Client: An aspartate sits on a loop of my target, a nitroreductase family deazaflavin-dependent oxidoreductase from Myxococcia. How does my nanobody engage it?

Target sequence: MAPDIVKIKPKPEGLDKPYVGKIIKAMSKVNVAVYRWSGGLLGSKWRVGSAFPWGIPVLLLTAVGRKSGQPRTTPLVFIEDGGNVIVVGSQGGLPKDPLWYKNLVATPECEVQIKRRKMKMRARTATAEEREVLWPKLVAHYPDFASYATWTDRVIPVVILEPSS

Starting nanobody: DVQLQASGGGSVQAGGSLRLSCVASQNIRRMVLLGWYRQVPGSQRERVALIYEATTAYAGSVEGRFTISRDNAKNSIYLQMNNLKPEDSAVYYCRAAGDNDYWGQGTQVTVSS

A model of the two together, with the target as the first chain:
Amino acid sequence: MAPDIVKIKPKPEGLDKPYVGKIIKAMSKVNVAVYRWSGGLLGSKWRVGSAFPWGIPVLLLTAVGRKSGQPRTTPLVFIEDGGNVIVVGSQGGLPKDPLWYKNLVATPECEVQIKRRKMKMRARTATAEEREVLWPKLVAHYPDFASYATWTDRVIPVVILEPSS
Amino acid sequence: DVQLQASGGGSVQAGGSLRLSCVASQNIRRMVLLGWYRQVPGSQRERVALIYEATTAYAGSVEGRFTISRDNAKNSIYLQMNNLKPEDSAVYYCRAAGDNDYWGQGTQVTVSS
């Protein structure tokens, strides 16, 4: 059976407003706290958009802040592919690349927590060839990625996290 | 290093059609984002149509009237514009973005009442 065409949602009004970024940041802080407190029993599912109501898993990414040098932790939707972890710098279709992506460009060494498991990883941005293979998998996993890509004028980065032991 | 050459603009009566073409100097197969944008003097450039990977999207004002397409064999991006309205008058720019971001020089579309 051929897969259904992913329906593209229109851009929400006010998405580009500066206060939206502040709200998302505050929600992420709460999510990190709950995730860490519960060992991933709570806060480990993203239940927004096409993931409602059952949810899709998130991980916690900790990267070195490029300005502060301090660890910064963000919850992200992910897939696993060939021993790698794949994350997307969509930030819900906001017009700027997320800070976590900029941090990883500056310092690619990072830590990923999936439930109780913590792993040291090294980030890189997928090439166009890798993206061609990965993007359909990401959209199949979380169809809203396709909508987010249409809400912004930036090329949304696809990030490959490789184990670094 | 990619150059985009936009063409196909012109003058047309309201209700008419035009097809814009944008020819790239190099292969566009690996470009992630292909788009058409328009700008009226004194306004910000607005996106009217997009191809992102396999997904197309349109501005609400042109949905159902405009169709974006690509032809990788001809290294070309097209915008079919039907049922044109005077408010569609603008300079139209094509864009191709991947590792780098490239813009065409623009082609003028003028729709008279």
């Amino acid at each position: 059976m051929a897969p259904d065409i992913v329906k593209i949602k229109p851009k929400p009004e006010g998405l580009d407003k500066p206060y939206v970024g502040k709200i998302i940041k505050a929600m992420s802080k709460v999510n990190v706290a709950v995730y860490r407190w519960s060992g991933g029993l709570l806060g480990s599912k993203w239940r927004v958009g096409s993931a409602f109501p059952w949810g899709i898993p998130v991980l916690l990414l900790t990267a070195v802040g490029r300005k502060s040098g301090q660890p910064r932790t963000t919850p992200l939707v992910f897939i696993e592919d060939g021993g790698n972890v794949i994350v997307v710098g969509s930030q819900g279709g906001l017009p700027k690349d997320p800070l976590w992506y900029k941090n990883l460009v500056a310092t690619p060494e990072c830590e990923v927590q999936i439930k109780r498991r913590k792993m040291k990883m090294r980030a890189r941005t997928a090439t166009a060839e890798e993206r061609e293979v990965l993007w359909p998998k990401l959209v199949a996993h979380y169809p809203d990625f396709a909508s987010y890509a249409t809400w912004t004028d930036r090329v949304i980065p696809v990030v490959i996290l490789e184990p670094s032991s | 290093d990619v150059q985009l050459q936009a063409s196909g603009g012109g003058s047309v009566q309201a209700g008419g059609s035009l097809r814009l073409s944008c020819v790239a100097s190099q292969n566009i197969r690996r470009m992630v984002l292909l788009g058409w944008y328009r700008q009226v003097p004194g306004s910000q450039r607005e996106r009217v149509a997009l191809i992102y990977e396999a997904t197309t999207a349109y501005a609400g004002s042109v949905e159902g009237r405009f169709t974006i397409s690509r032809d990788n064999a001809k290294n070309s991006i097209y915008l079919q514009m039907n049922n044109l309205k005077p408010e569609d008058s603008a300079v139209y720019y094509c864009r191709a973005a991947g590792d780098n971001d490239y813009w065409g020089q623009g082609t003028q579309v003028t729709v008279s009442s």

Consultant: All structures and outcomes here are computed, not measured. Numbering is sequential along each chain: Val6, Ile8 and residues above 120 are the target's, and all others mentioned are the nanobody's.

Your aspartate, Asp153, hydrogen-bonds with framework Tyr37 and forms salt bridges with framework Arg47 and CDR3 Arg95. CDR1 reaches Glu129, Glu132 and Val155, while CDR2 lies against Trp135, Ala149 and Thr150. This design is our first baseline.

Client: What does the first trial, Arg30Asn+Val32Trp, do?

Consultant: It is predicted to be strongly deleterious. In CDR1, Arg30 pairs with Glu129, and Val32 rests against Arg131 and Val155. The variant cannot be placed reliably, so lost charge and crowding by tryptophan are only possible explanations.

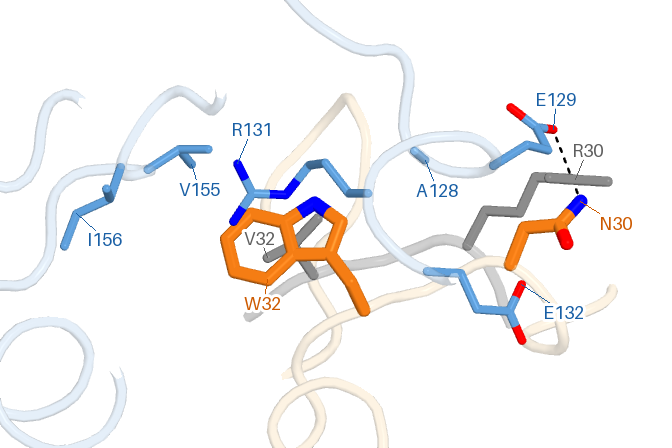
Arg30Asn+Val32Trp near Glu129, Arg131 and Val155, with old side chains gray, new ones orange and target residues blue. In every panel, a dashed line is a polar contact in that particular model; the text counts only contacts that most of the models share.

Client: And Leu33Asn+Tyr52Val?

Consultant: That pair is predicted to be strongly beneficial and becomes the baseline. In CDR1, Asn33 settles against Val155, which leucine only grazes. In CDR2, Val52 keeps Ala149 but gives up tyrosine's contacts with Arg131, Trp135 and the Ile156 backbone. Arg95 also loses its salt bridge. Smaller side chains may let the surfaces fit better, but the contacts alone don't explain the gain.

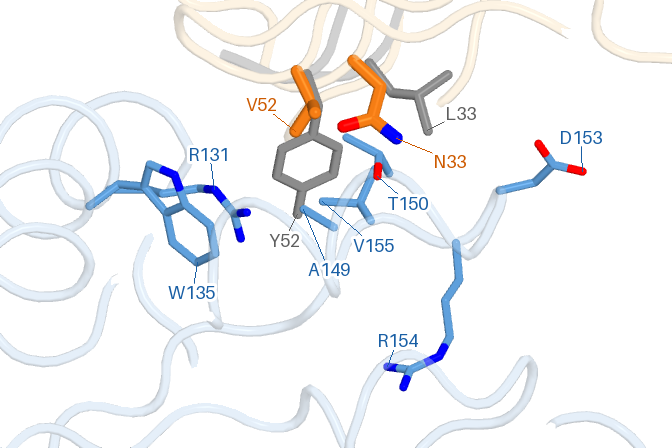
Leu33Asn+Tyr52Val near target Trp135, Ala149 and Val155.

Client: What about Arg29Lys+Leu50Tyr?

Consultant: It is predicted to be deleterious. CDR2 Tyr50 adds a hydrogen bond to the Thr150 backbone, but CDR1 Lys29 loses arginine's salt bridge to Glu132. Arginine's reach may matter as well as its charge.

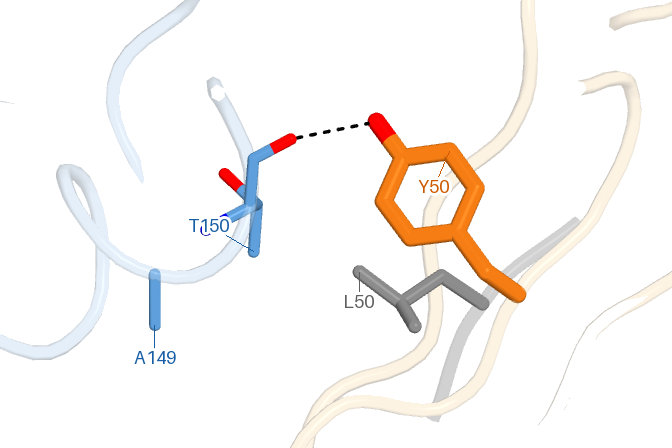
Leu50Tyr beside target Ala149 and Thr150.

Client: How does Arg29Glu+Arg30Thr fare?

Consultant: This trial is predicted to be deleterious. The salt bridges to Glu132 and Glu129 disappear, and the nanobody shifts, with CDR2 Thr55 moving from Ile8 to Val6 and Ala146. Glutamate probably suits this acidic patch poorly.

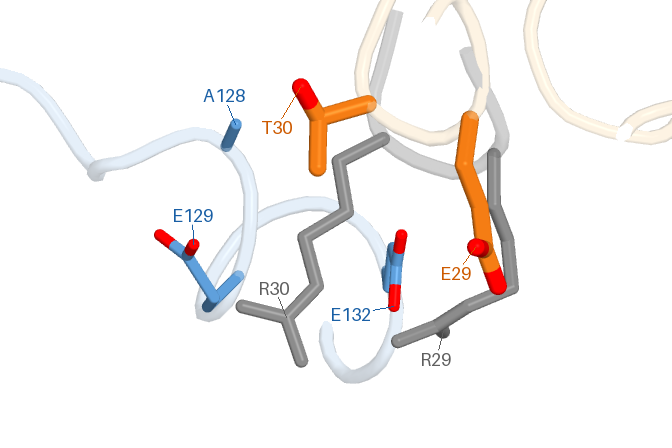
Arg29Glu+Arg30Thr near target Glu129 and Glu132.

Client: And Arg30Asn+Leu50Phe?

Consultant: The combination is predicted to be deleterious. Asn30 trades the Glu129 salt bridge for contact with Ala128. Phe50 still meets Thr150, but CDR2 Ala57 no longer does, perhaps displaced by the ring.

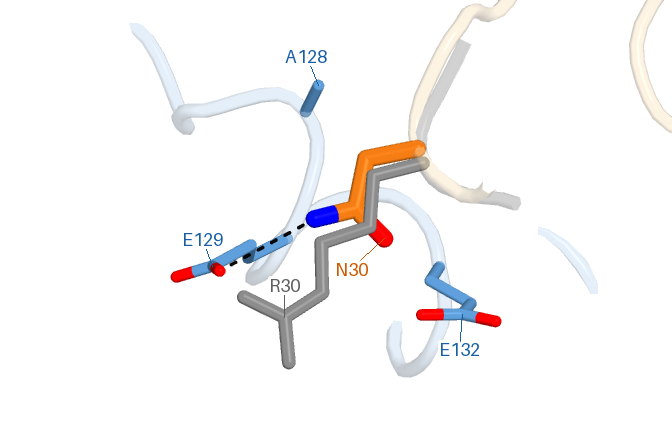
Arg30Asn beside target Ala128 and Glu129.

Client: What happens with Glu53Gly+Gly98Phe?

Consultant: This is predicted to be beneficial, and both substitutions join the baseline. Where glycine only brushes Val155, CDR3 Phe98 lies against Thr127 and Ala128. CDR2 Gly53 gives up a salt bridge to Arg131 and most contact with Trp135. The newly covered surface may outweigh those losses, though neither substitution is tested alone.

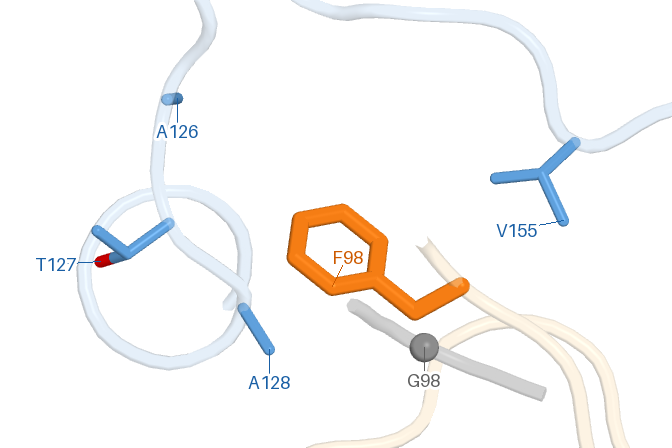
Gly98Phe beside target Thr127 and Ala128.

Client: Val32Ala+Phe98Asp?

Consultant: Together they are predicted to be deleterious. Ala32 retains valine's partners, but Asp98 leaves Thr127 and Ala128. A short, charged side chain seems a poor replacement for the ring.

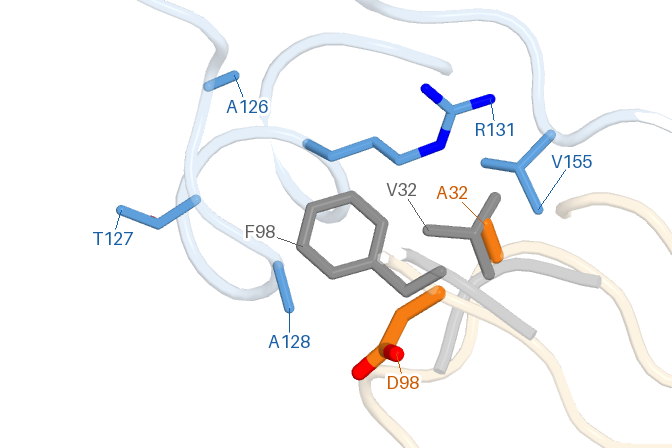
Val32Ala+Phe98Asp near target Ala128, Arg131 and Val155.

Client: What of Met31Phe+Gly53Trp?

Consultant: It is predicted to be deleterious. CDR1 position 31 hardly reaches Ala128 either way, while Trp53 gains Ala128, Arg131, Glu132 and Trp135. The contacts don't explain this outcome: touching more of the target is no guarantee of improvement.

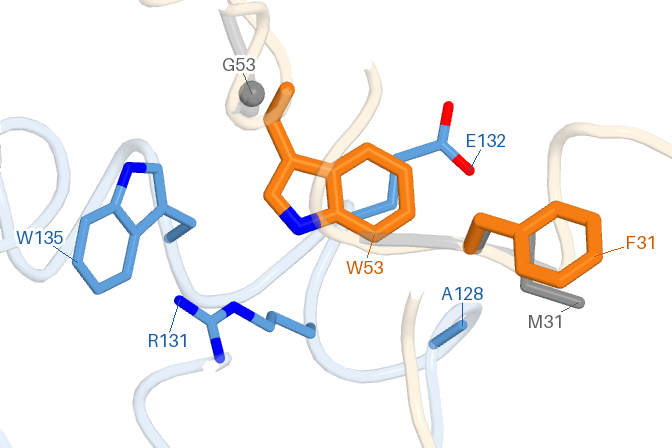
Met31Phe+Gly53Trp near target Ala128, Glu132 and Trp135.

Client: And Met31Asp+Phe98Tyr?

Consultant: The result is predicted to be deleterious. Tyr98 keeps the ring's contacts, adding Val155 and a hydrogen bond to the Ala126 backbone. However, Asp31 finds no stable partner and Arg29 loses Glu132, possibly because the new negative charge disturbs CDR1.

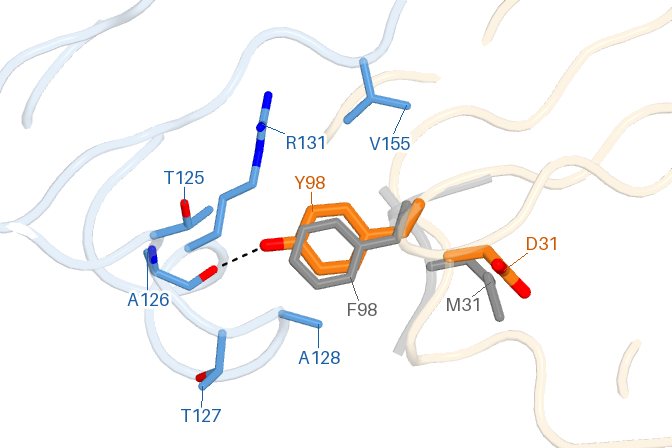
Met31Asp+Phe98Tyr near target Ala126, Thr127 and Ala128.

Client: How about Arg95Gly+Phe98Leu?

Consultant: That trial is predicted to be strongly deleterious. It removes the arginine that hydrogen-bonds to the Asp153 backbone and the ring covering Thr127 and Ala128. No dependable complex emerges, and glycine may also loosen CDR3.

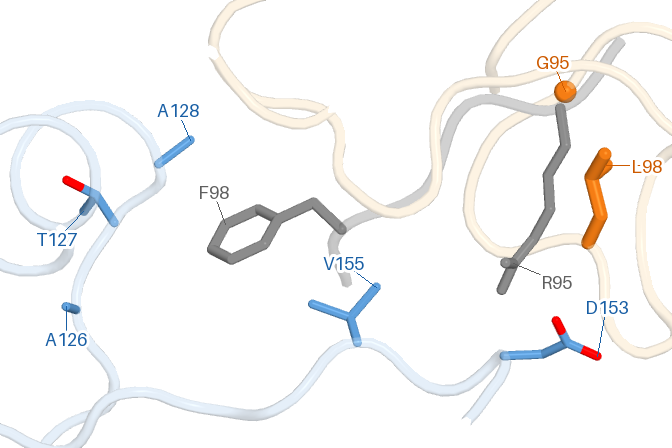
Arg95Gly+Phe98Leu, laid onto the baseline's pose, near target Ala128 and Asp153.

Client: Asn33Tyr+Phe98Val?

Consultant: These are predicted to be deleterious together. Tyr33 keeps Val155 and adds hydrogen bonds to the Ala149 and Arg154 backbones, but Val98 loses Thr127 and scarcely reaches Ala128. Losing the ring may cost more than those bonds return.

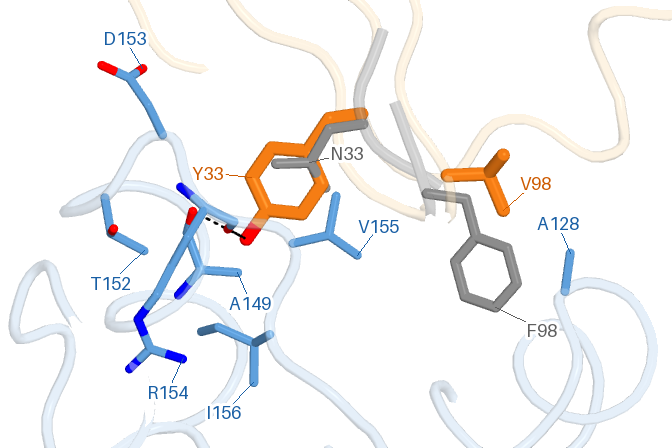
Asn33Tyr+Phe98Val near target Ala128, Ala149 and Arg154.

Client: What does Arg30Val+Val52Trp do?

Consultant: It is predicted to be strongly deleterious, and the variant's placement is uncertain. In this baseline Arg30 only skims Ala128, so suspicion falls on tryptophan crowding valine's place against Ala149, though the pair cannot establish that.

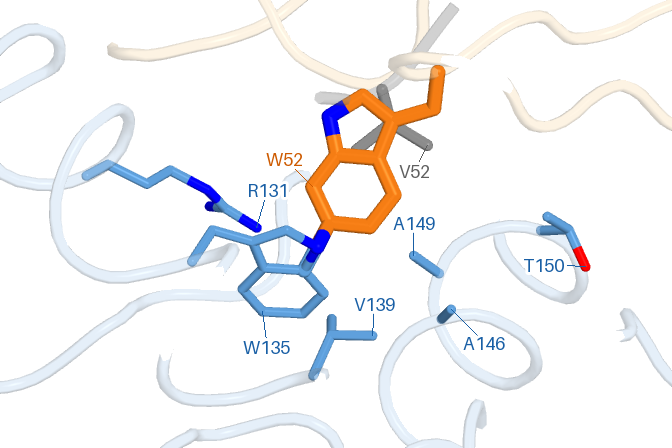
Val52Trp near target Trp135, Ala146 and Ala149.

Client: And Arg29His+Ala97Leu?

Consultant: The change is predicted to be deleterious. CDR3 Leu97 meets Val155 more fully than alanine, Phe98 reaches it too, and Asn33 bonds to the Arg154 backbone. Yet His29 loses the Glu132 salt bridge and Arg95 its Asp153 hydrogen bond, which plausibly matter more.

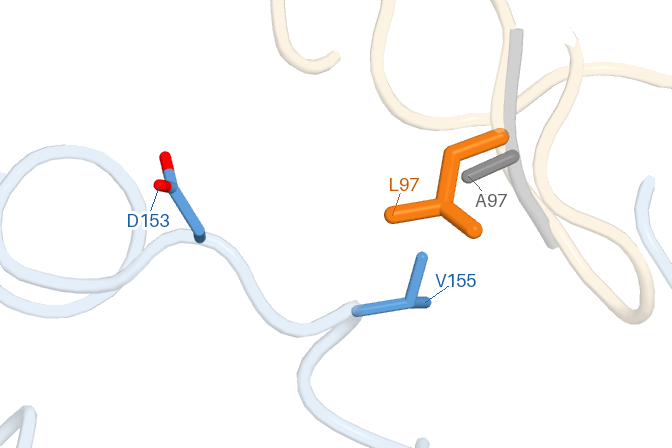
Ala97Leu beside target Asp153 and Val155.

Client: What about Arg30Lys+Leu50Val?

Consultant: This pair is predicted to be deleterious. Lys30 gains contact with Ala128, Val50 keeps Thr150, and Asn33 and Arg95 add contacts on the Asp153 loop. None of that accounts for the decline.

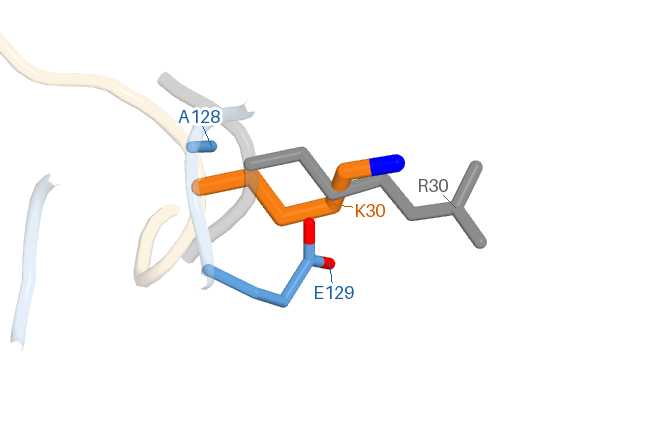
Arg30Lys beside target Ala128 and Glu129.

Client: Thr55Val+Phe98Asp?

Consultant: The effect is predicted to be strongly deleterious, leaving no trustworthy arrangement to inspect. Thr55, which rests on Ile8, loses its hydroxyl as position 98 loses its ring. Phe98Asp fares less badly alongside Val32Ala, suggesting that the accompanying substitution matters.

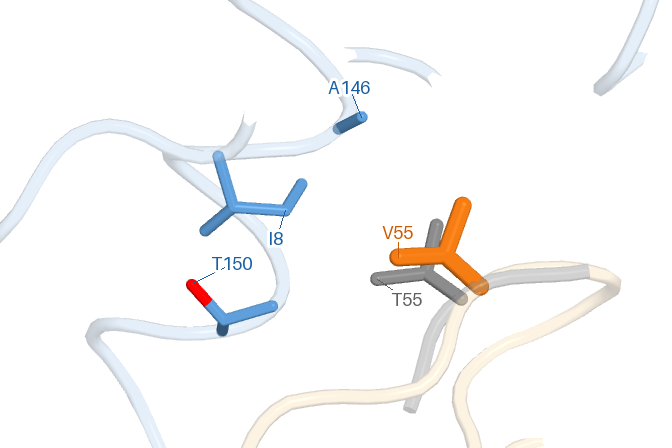
Thr55Val near target Ile8, Ala146 and Thr150.

Client: How does Val52Tyr+Phe98Asp fare?

Consultant: It is predicted to be strongly deleterious. Tyr52 regains Trp135 and the Ile156 backbone, and CDR3 Asp99 pairs with Arg131, but Asp98 again abandons Thr127 and Ala128. Every comparison at position 52 favors valine over an aromatic, although each includes another substitution.

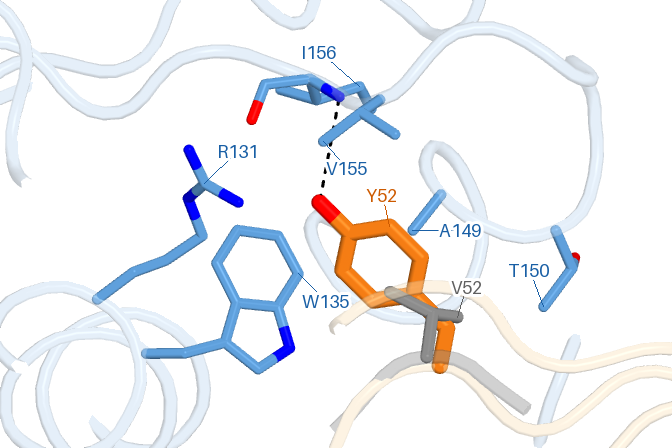
Val52Tyr near target Trp135, Ala149 and Ile156.

Client: And Leu50Ser+Phe98Ser?

Consultant: That combination is predicted to be strongly deleterious. Ser50 lets go of Thr150, and Ser98 of Thr127 and Ala128. Serine is probably too small and polar to cover either patch.

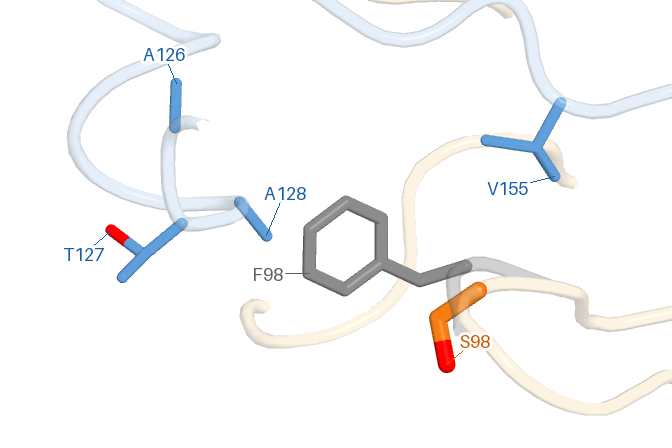
Phe98Ser near target Thr127, Ala128 and Val155.

Client: What happens with Arg29Tyr+Asn33Leu?

Consultant: This trial is predicted to be strongly deleterious. It removes Glu132's salt-bridge partner and restores the leucine that only grazes Val155 in the starting design. Without a credible model of the complex, either could be responsible.

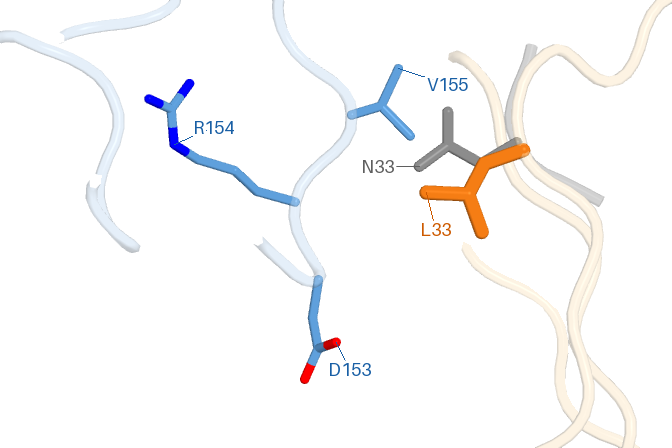
Asn33Leu beside target Asp153, Arg154 and Val155.

Client: Which design comes out best overall?

Consultant: The one carrying Leu33Asn+Tyr52Val+Glu53Gly+Gly98Phe. It is predicted to be far better than the start, with moderate confidence in its modelled interface.

Final nanobody: DVQLQASGGGSVQAGGSLRLSCVASQNIRRMVNLGWYRQVPGSQRERVALIVGATTAYAGSVEGRFTISRDNAKNSIYLQMNNLKPEDSAVYYCRAAFDNDYWGQGTQVTVSS

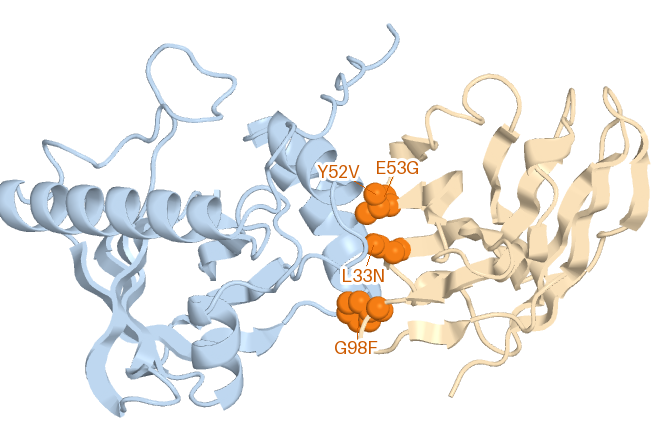
The final complex, with the target pale blue, the nanobody pale orange and side chains that differ from the start as orange spheres.

Client: So what does this target want from a binder?

Consultant: The predictions favor a polar grip on Asp153 from Tyr37, Arg47 and Arg95, although the first two are never varied, plus Arg29 reaching Glu132. Around these they favor close packing: Val32 and Asn33 on Val155, Leu50 and Ala57 on Thr150, compact Val52 on Ala149, Thr55 on Ile8, and the Phe98 ring over Thr127 and Ala128.

They disfavor acidic substitutions in CDR1, large aromatics at 32, 52 or 53, replacing Arg29, Leu50 or Arg95, and losing the ring at 98. Because the substitutions come in pairs, each preference is an inference, and extra contacts alone do not signal a better design.